# Mutating an antibody Fv against prefoldin subunit beta

A phenylalanine was the only aromatic residue in the largely helical, glutamine-rich site on the target, prefoldin subunit beta from Methanoculleus marisnigri.

Target: MENIPPKVQNQLAMLQQMQQQLQTVVSQKGQYELTIREARRAVEDLADVPEDAAVFMNVGSVMMQKSKEQVLASLNERIETLELRVKSLEKQEKALQGRFEQLSSQIRGALEGKQQPPGPA

Starting Fv: VH: EVQLVESGGGLVQPGRSLRLSCTASGFYFRIYGGSWVRQAPGKGLEWVAEINLLSPKGHTEYAESVKGRFTISRDDSKSIVYLQMNSLRTEDTALYYCTRVNFTYLPSENRIVWSMDVWGKGTTVTVSS VL: DIQMTQSPSSVSASVGDRVTITCRASQSIGKHLNWYQQKPGKAPKLLIYAASNLQSGVPSRFSGSGSGTDFTLTISSLQPEDFASYFCQQYYSDVWTFGGGTKVEME

Here is the predicted structure of the unmutated complex.
Amino acid sequence: MENIPPKVQNQLAMLQQMQQQLQTVVSQKGQYELTIREARRAVEDLADVPEDAAVFMNVGSVMMQKSKEQVLASLNERIETLELRVKSLEKQEKALQGRFEQLSSQIRGALEGKQQPPGPA
Amino acid sequence: EVQLVESGGGLVQPGRSLRLSCTASGFYFRIYGGSWVRQAPGKGLEWVAEINLLSPKGHTEYAESVKGRFTISRDDSKSIVYLQMNSLRTEDTALYYCTRVNFTYLPSENRIVWSMDVWGKGTTVTVSS
Amino acid sequence: DIQMTQSPSSVSASVGDRVTITCRASQSIGKHLNWYQQKPGKAPKLLIYAASNLQSGVPSRFSGSGSGTDFTLTISSLQPEDFASYFCQQYYSDVWTFGGGTKVEME
Repeated sequence: MENIPPKVQNQLAMLQQMQQQLQTVVSQKGQYELTIREARRAVEDLADVPEDAAVFMNVGSVMMQKSKEQVLASLNERIETLELRVKSLEKQEKALQGRFEQLSSQIRGALEGKQQPPGPA
Repeated sequence: EVQLVESGGGLVQPGRSLRLSCTASGFYFRIYGGSWVRQAPGKGLEWVAEINLLSPKGHTEYAESVKGRFTISRDDSKSIVYLQMNSLRTEDTALYYCTRVNFTYLPSENRIVWSMDVWGKGTTVTVSS
Repeated sequence: DIQMTQSPSSVSASVGDRVTITCRASQSIGKHLNWYQQKPGKAPKLLIYAASNLQSGVPSRFSGSGSGTDFTLTISSLQPEDFASYFCQQYYSDVWTFGGGTKVEME
């Protein structure tokens, strides 16, 4: 039915906005999780590098030489920071999902109380 | 990275059952619906079932050809859509696709849109004596 | 059930041709119609939703029009990757149905 009541129209618009917000949160979480995985791989690969070897690391847009110890410290700090960001995004995700489900149920109830399209019955 | 992967197809005798699974990854499954579409060899597409995008509790619809025999369901914690197929018939022989059902609201047209915007590669079901 | 009738069942065309595919519903469905493309051996892909809205990532040479019972998918200048089968699908009723398909082949 194409004649959706104004209250339900507002709820549908809100639901679509929440859908976009959830996809953004999940995409951001996925990007951080990928970066964490790459950093953990680098930590693992450094295990066999001599303590006095030259190691290079990107600091912003600059590649800088650092000791193995400095690189490991930087990588582990980055992992910790990003893991906290992932946890924050998980909290946002859970809150948005709960609201999305509640609004979806309200909209479904309103639409099911309406006339179904003509056709198979 | 957005993927749907079907499994559970195979060769079965008429009257038997199969359960298809569809594992979703790369997107937030819980805000989407799911459906199954089948394609018999050399034939077109036939929608089989869908599970409602707007309700996490699983409002479902079925094609008349499968109603009473097939059941669609979902497990949101595992991001899986299922198709339980009972009392299988030779005409159920097909490649079964899992699809993501997308909700879009077009305010300028005051129109709800349902579309199948992501498809798996399918799993083959052959029902033969 | 709402029957969807596509025509032609196949069309032979060359790269650069304008291709028109039609879809007719057995009853009015408003603009509740989607178009899908299926290349040989591949899963279908959504091209157009709600009769005329282009899906993200789909080239602008694809367009859709129509309302009610008659709908058209147009490819303005056929490209080599457009040789495929095309299906319309209605979602007006709770029971969704596809057209029989139109195969676009190289002449």

All structures and effects came from comparing computed models of the interface, not from measurement. Binder residues are marked HC (heavy chain) or LC (light chain) and numbered sequentially along each chain; unmarked residues are the target's. The baseline is the best design so far.

## 1. HC 27 and 31, LC 93

With HC Phe27 to Gln, HC Ile31 to Val and LC Ser93 to Ile, predicted binding held steady. The smaller valine still reached Phe100, traded packing against Gln19 and Gln23 for Leu22, and hydrogen-bonded to Gln19 through its backbone. The other two positions made little or no contact.

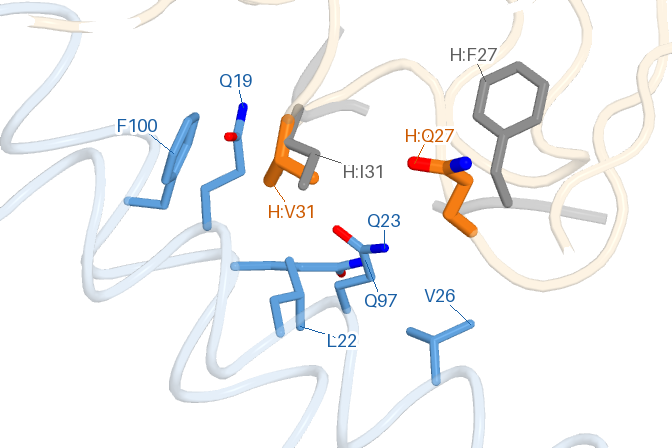
HC Ile31 to Val and HC Phe27 to Gln (old gray, new orange), with target Gln19, Val26 and Phe100 in blue. Here and below, any dashes link polar atoms that lie close in one sampled model; the text goes by what most predictions agree on, which may be fewer bonds.

## 2. HC 103 and 110, LC 31

The variant with HC Phe103 to Tyr, HC Asn110 to Val and LC Lys31 to Asn was a predicted equal of the baseline. The tyrosine lost Leu12 but added hydrogen bonds to the backbone of Leu15 and Gln16, possibly an even exchange. The valine kept Ile4 and Gln9 and added Glu2.

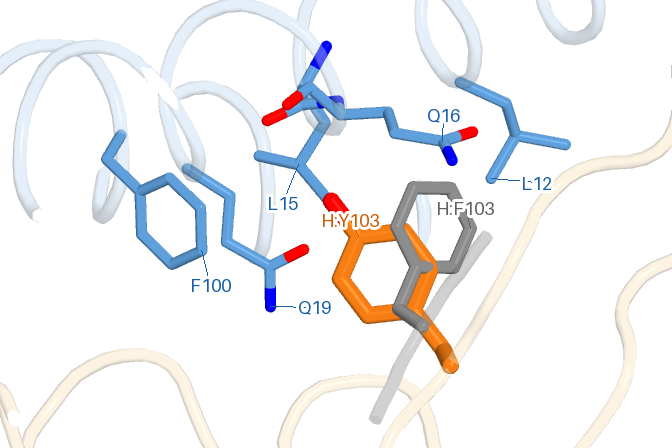
HC Phe103 to Tyr, with Leu12, Leu15 and Gln16.

## 3. HC 31, 105 and 111

Carrying HC Ile31 to Leu, HC Tyr105 to Phe and HC Arg111 to Ile, the binder matched the baseline in modelled binding. The leucine added Leu22, while the isoleucine only grazed the target's N-terminus. The phenylalanine retained the tyrosine's contacts and gained Ile4, suggesting a dispensable hydroxyl.

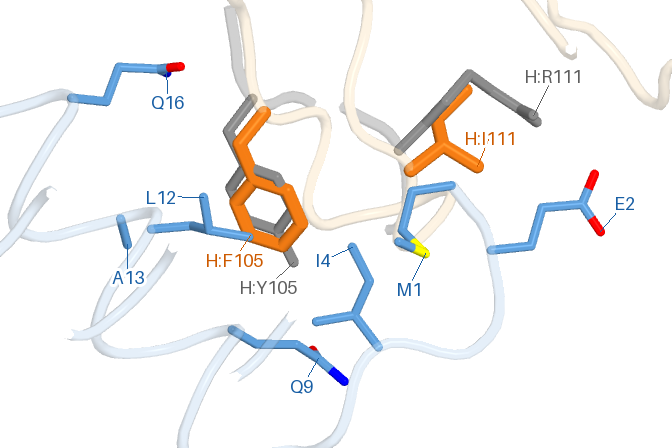
HC Tyr105 to Phe and HC Arg111 to Ile, with Glu2, Ile4 and Leu12.

## 4. HC 30, 103 and 105

With HC Arg30 to Lys, HC Phe103 to Met and HC Tyr105 to Phe, the modelled Fv seemed to bind about as strongly as the baseline. The lysine lost the Glu101 salt bridge but hydrogen-bonded to Gln97, and the methionine merely brushed the helix that the ring had covered. New contacts with Pro120 and Ala121 in a shifted pose may have compensated.

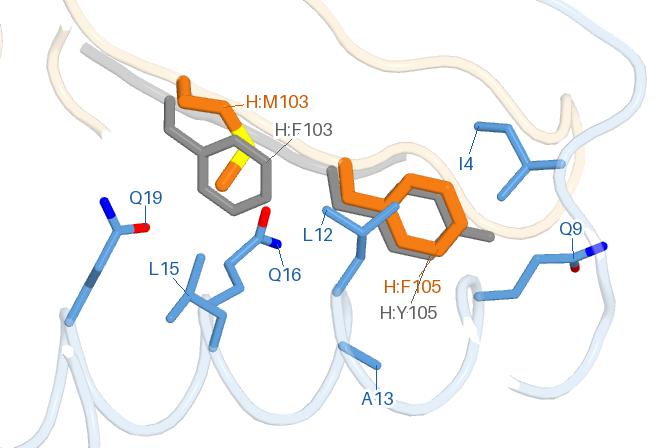
HC Tyr105 to Phe and HC Phe103 to Met, with Leu12, Leu15 and Gln16.

## 5. HC 52 and 110, LC 95

With HC Asn52 to Asp, HC Asn110 to Ser and LC Val95 to Pro, predicted binding weakened. The aspartate formed a salt bridge with Arg108, but the pose moved and HC Ser55 and HC His59 lost that arginine. The short serine at HC 110 scarcely reached Ile4 and Gln9. These losses may have outweighed the new charge pair.

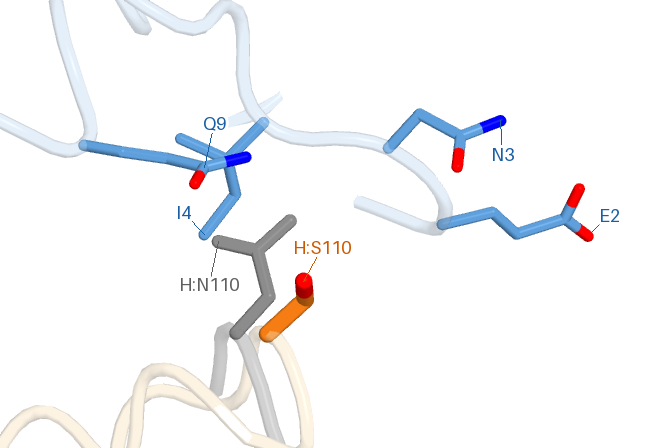
HC Asn110 to Ser, with Ile4 and Gln9.

## 6. HC 31, 32 and 111

The variant with HC Ile31 to Tyr, HC Tyr32 to Phe and HC Arg111 to Ile was a stronger predicted binder than the baseline. In an altered pose, HC Tyr31 lay against Leu22 and Phe100 and hydrogen-bonded to Gln97, taking over Leu22 and Gln97 from HC Tyr28. A ring with a polar tip plausibly suited this mixed surface.

HC Phe32 exchanged a Gln23 hydrogen bond for packing against Gln19, and HC Ile111 met Glu2, where the arginine had made no lasting contact. No mutation was isolated, and all three were carried forward.

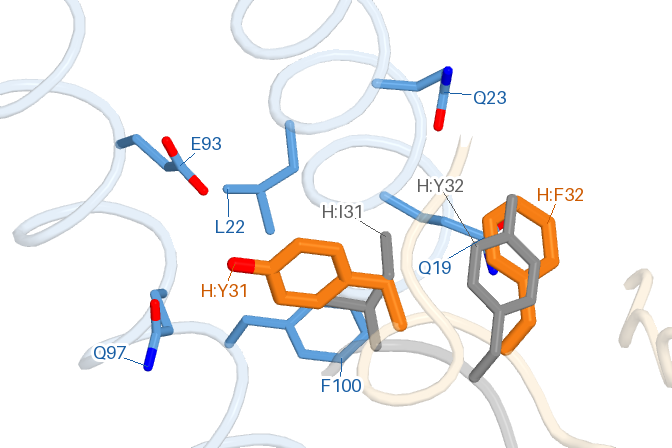
HC Ile31 to Tyr and HC Tyr32 to Phe, with Gln19, Leu22, Gln97 and Phe100.

## 7. HC 30 and 32

Carrying HC Arg30 to Lys and HC Phe32 to Gly, the binder slightly underperformed the baseline in predicted binding. The lysine lost the arginine's bonds to Gln97 and Glu101, and glycine removed the ring resting on Gln19. Added packing by HC Tyr31 against Val26 and Glu93 perhaps limited the cost.

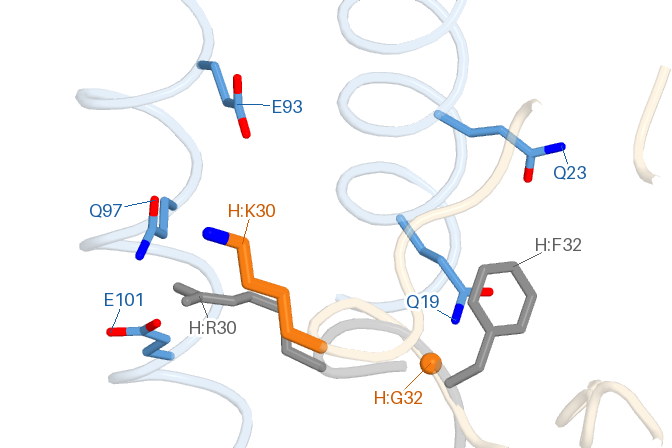
HC Arg30 to Lys and HC Phe32 to Gly, with Gln19, Gln97 and Glu101.

## 8. HC 27, 103 and 105

With HC Phe27 to Ser, HC Phe103 to Tyr and HC Tyr105 to Asn, the modelled Fv appeared to bind far less strongly than the baseline. The pose shifted, and the asparagine kept Leu12 but lost Ile4, Gln9 and the backbone bond to Gln16. Because HC Tyr103 had been tolerated in round 2 and HC 27 made little contact, ring loss at HC 105 was the likeliest cause.

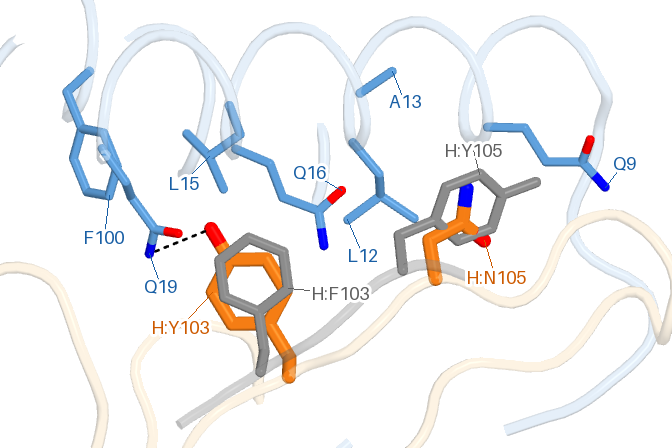
HC Phe103 to Tyr and HC Tyr105 to Asn, with Gln9, Leu12 and Gln16.

## 9. HC 103 and 110

With HC Phe103 to Gln and HC Asn110 to Tyr, predicted binding weakened sharply. The glutamine gave up the ring's packing against Leu15 and Gln16. The bulky tyrosine moved to Met1, abandoning the asparagine's hydrogen bonds to Gln9 and the Ile4 backbone. Either loss, or the accompanying pose change, could have been responsible.

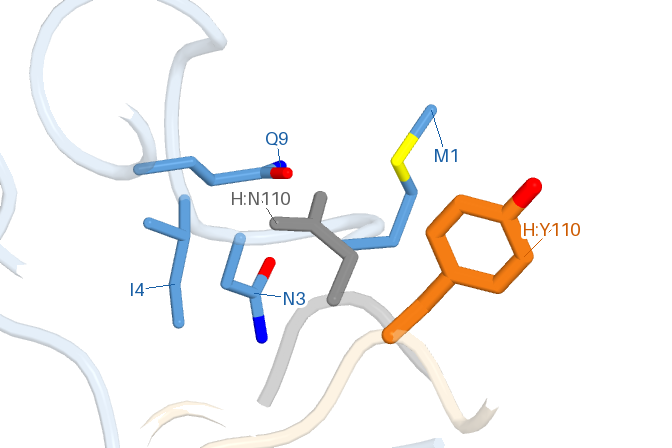
HC Asn110 to Tyr, with Met1, Ile4 and Gln9.

## 10. HC 32 and 105

Set against the baseline, the variant with HC Phe32 to Tyr and HC Tyr105 to Phe was a slightly stronger predicted binder. The restored tyrosine regained its Gln23 hydrogen bond while keeping Gln19. Contacts at HC 105 were unchanged, so that bond was a plausible source of the gain. Both mutations were kept.

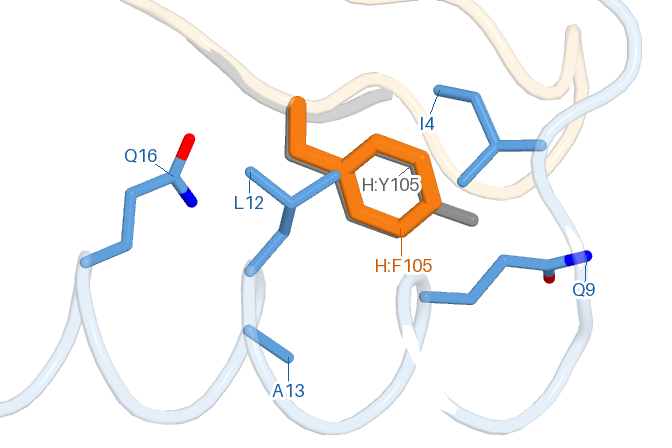
HC Tyr105 to Phe, with Ile4, Gln9 and Leu12.

## 11. HC 55, 105 and 110

Carrying HC Ser55 to Trp, HC Phe105 to Ser and HC Asn110 to Trp, the binder underperformed the baseline in computed binding. HC Trp55 gained Leu111, Gln116 and Pro117. However, HC Ser105 and HC Trp110 both stopped packing against Ile4 and Gln9, and the serine's new hydrogen bonds to Gln9 apparently did not make up for it.

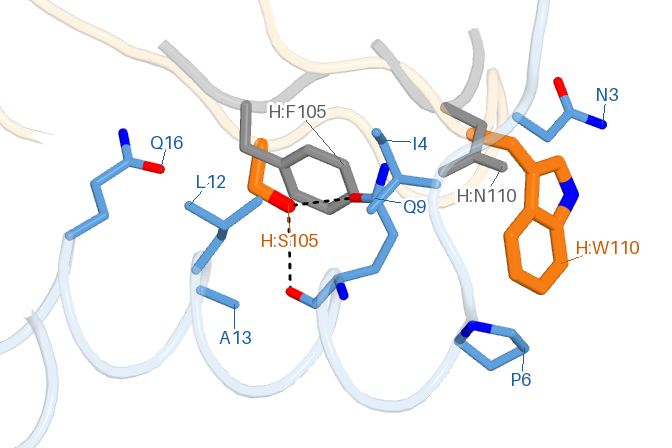
HC Asn110 to Trp and HC Phe105 to Ser, with Ile4, Pro6 and Gln9.

## 12. HC 30 and 53, LC 32

With HC Arg30 to Lys, HC Leu53 to Lys and LC His32 to Tyr, the modelled Fv seemed to bind less strongly than the baseline. The lysines added salt bridges to Glu93 and Glu101, respectively, but LC Tyr32 lost the histidine's hold on Glu2. Hydrogen bonds to Gln23, Lys29 and Gln97 also disappeared elsewhere. Exposed salt bridges compete with water and may have repaid little.

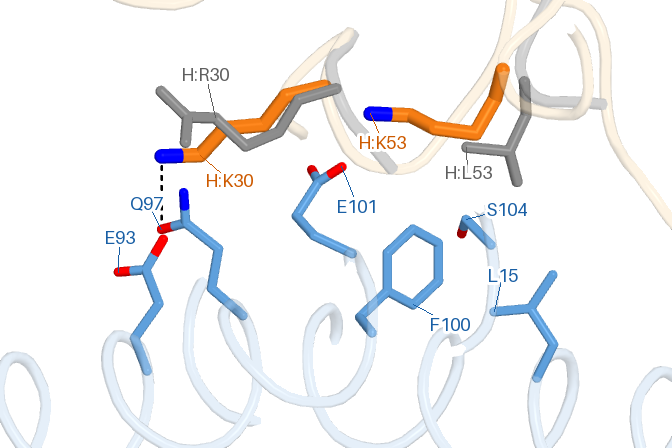
HC Leu53 to Lys and HC Arg30 to Lys, with Glu93, Gln97 and Glu101.

## 13. HC 26, 28 and 54

With HC Gly26 to Leu, HC Tyr28 to Arg and HC Leu54 to Ile, predicted binding improved. HC Leu26 preserved the backbone bond to Gln23 and added packing against Ser27 and Gly30, whose small size probably left room for it. HC Arg28 still lay against Val26 and gained a salt bridge with Glu93, although a hydrogen bond to Lys29 gave way to a close approach of like charges. HC Ile54 kept Ile107 and exchanged Leu15 and Ser104 for Arg108. All three were carried forward, their separate contributions unresolved.

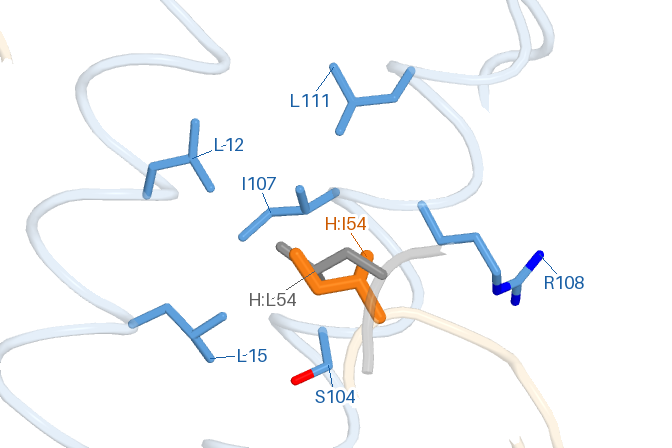
HC Leu54 to Ile, with Ser104, Ile107 and Arg108.

## 14. HC 26 and 27

The variant with HC Leu26 to His and HC Phe27 to Gln was a far weaker predicted binder than the baseline. The histidine kept the backbone bond to Gln23 but lost Ser27 and Gly30, while HC Arg28 and HC Tyr31 stopped packing against Glu93. HC Gln27 remained peripheral and had been tolerated in round 1, pointing tentatively to the loss of leucine.

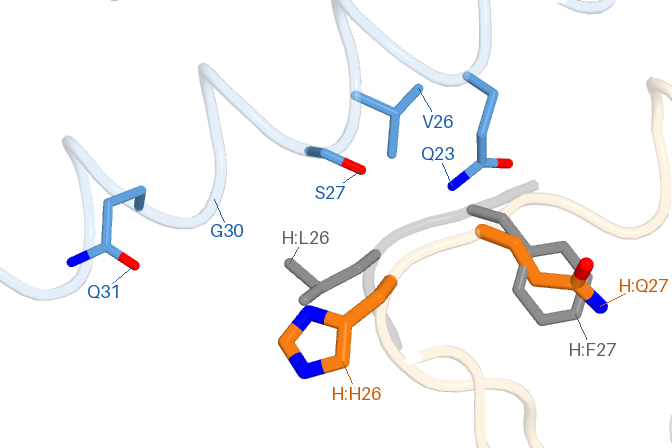
HC Leu26 to His and HC Phe27 to Gln, with Gln23, Ser27 and Gly30.

## What the predictions favored

The best design came from round 13 and was predicted to bind far more strongly than the start.

Final Fv: VH: EVQLVESGGGLVQPGRSLRLSCTASLFRFRYYGGSWVRQAPGKGLEWVAEINLISPKGHTEYAESVKGRFTISRDDSKSIVYLQMNSLRTEDTALYYCTRVNFTFLPSENIIVWSMDVWGKGTTVTVSS VL: DIQMTQSPSSVSASVGDRVTITCRASQSIGKHLNWYQQKPGKAPKLLIYAASNLQSGVPSRFSGSGSGTDFTLTISSLQPEDFASYFCQQYYSDVWTFGGGTKVEME

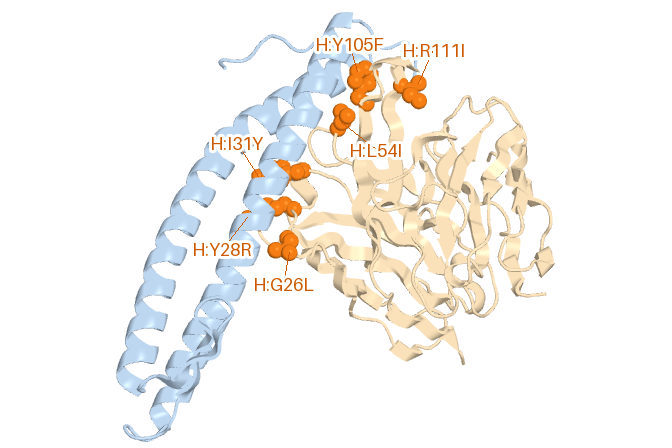
The final complex, with the target pale blue, the binder pale orange and side chains differing from the start as orange spheres.

The heavy chain carried nearly all of the interface, though the grouped mutations leave individual preferences as inferences. Across the target's helices, the predictions favored leucine at HC 26, arginines at HC 28 and HC 30 facing Glu93 and Glu101, and tyrosines at HC 31 and HC 32 that both packed and hydrogen-bonded. Aliphatic residues at HC 53 and HC 54 met Phe100 and Ile107. Toward the target's N-terminus, they favored a sizeable, largely nonpolar residue at HC 103, an aromatic ring at HC 105 and a compact asparagine at HC 110.

They disfavored combinations that placed histidine at HC 26, glutamine at HC 103, small polar residues at HC 105 or bulky rings at HC 110, and those that gained salt bridges while giving up contacts with Arg108 or Glu2.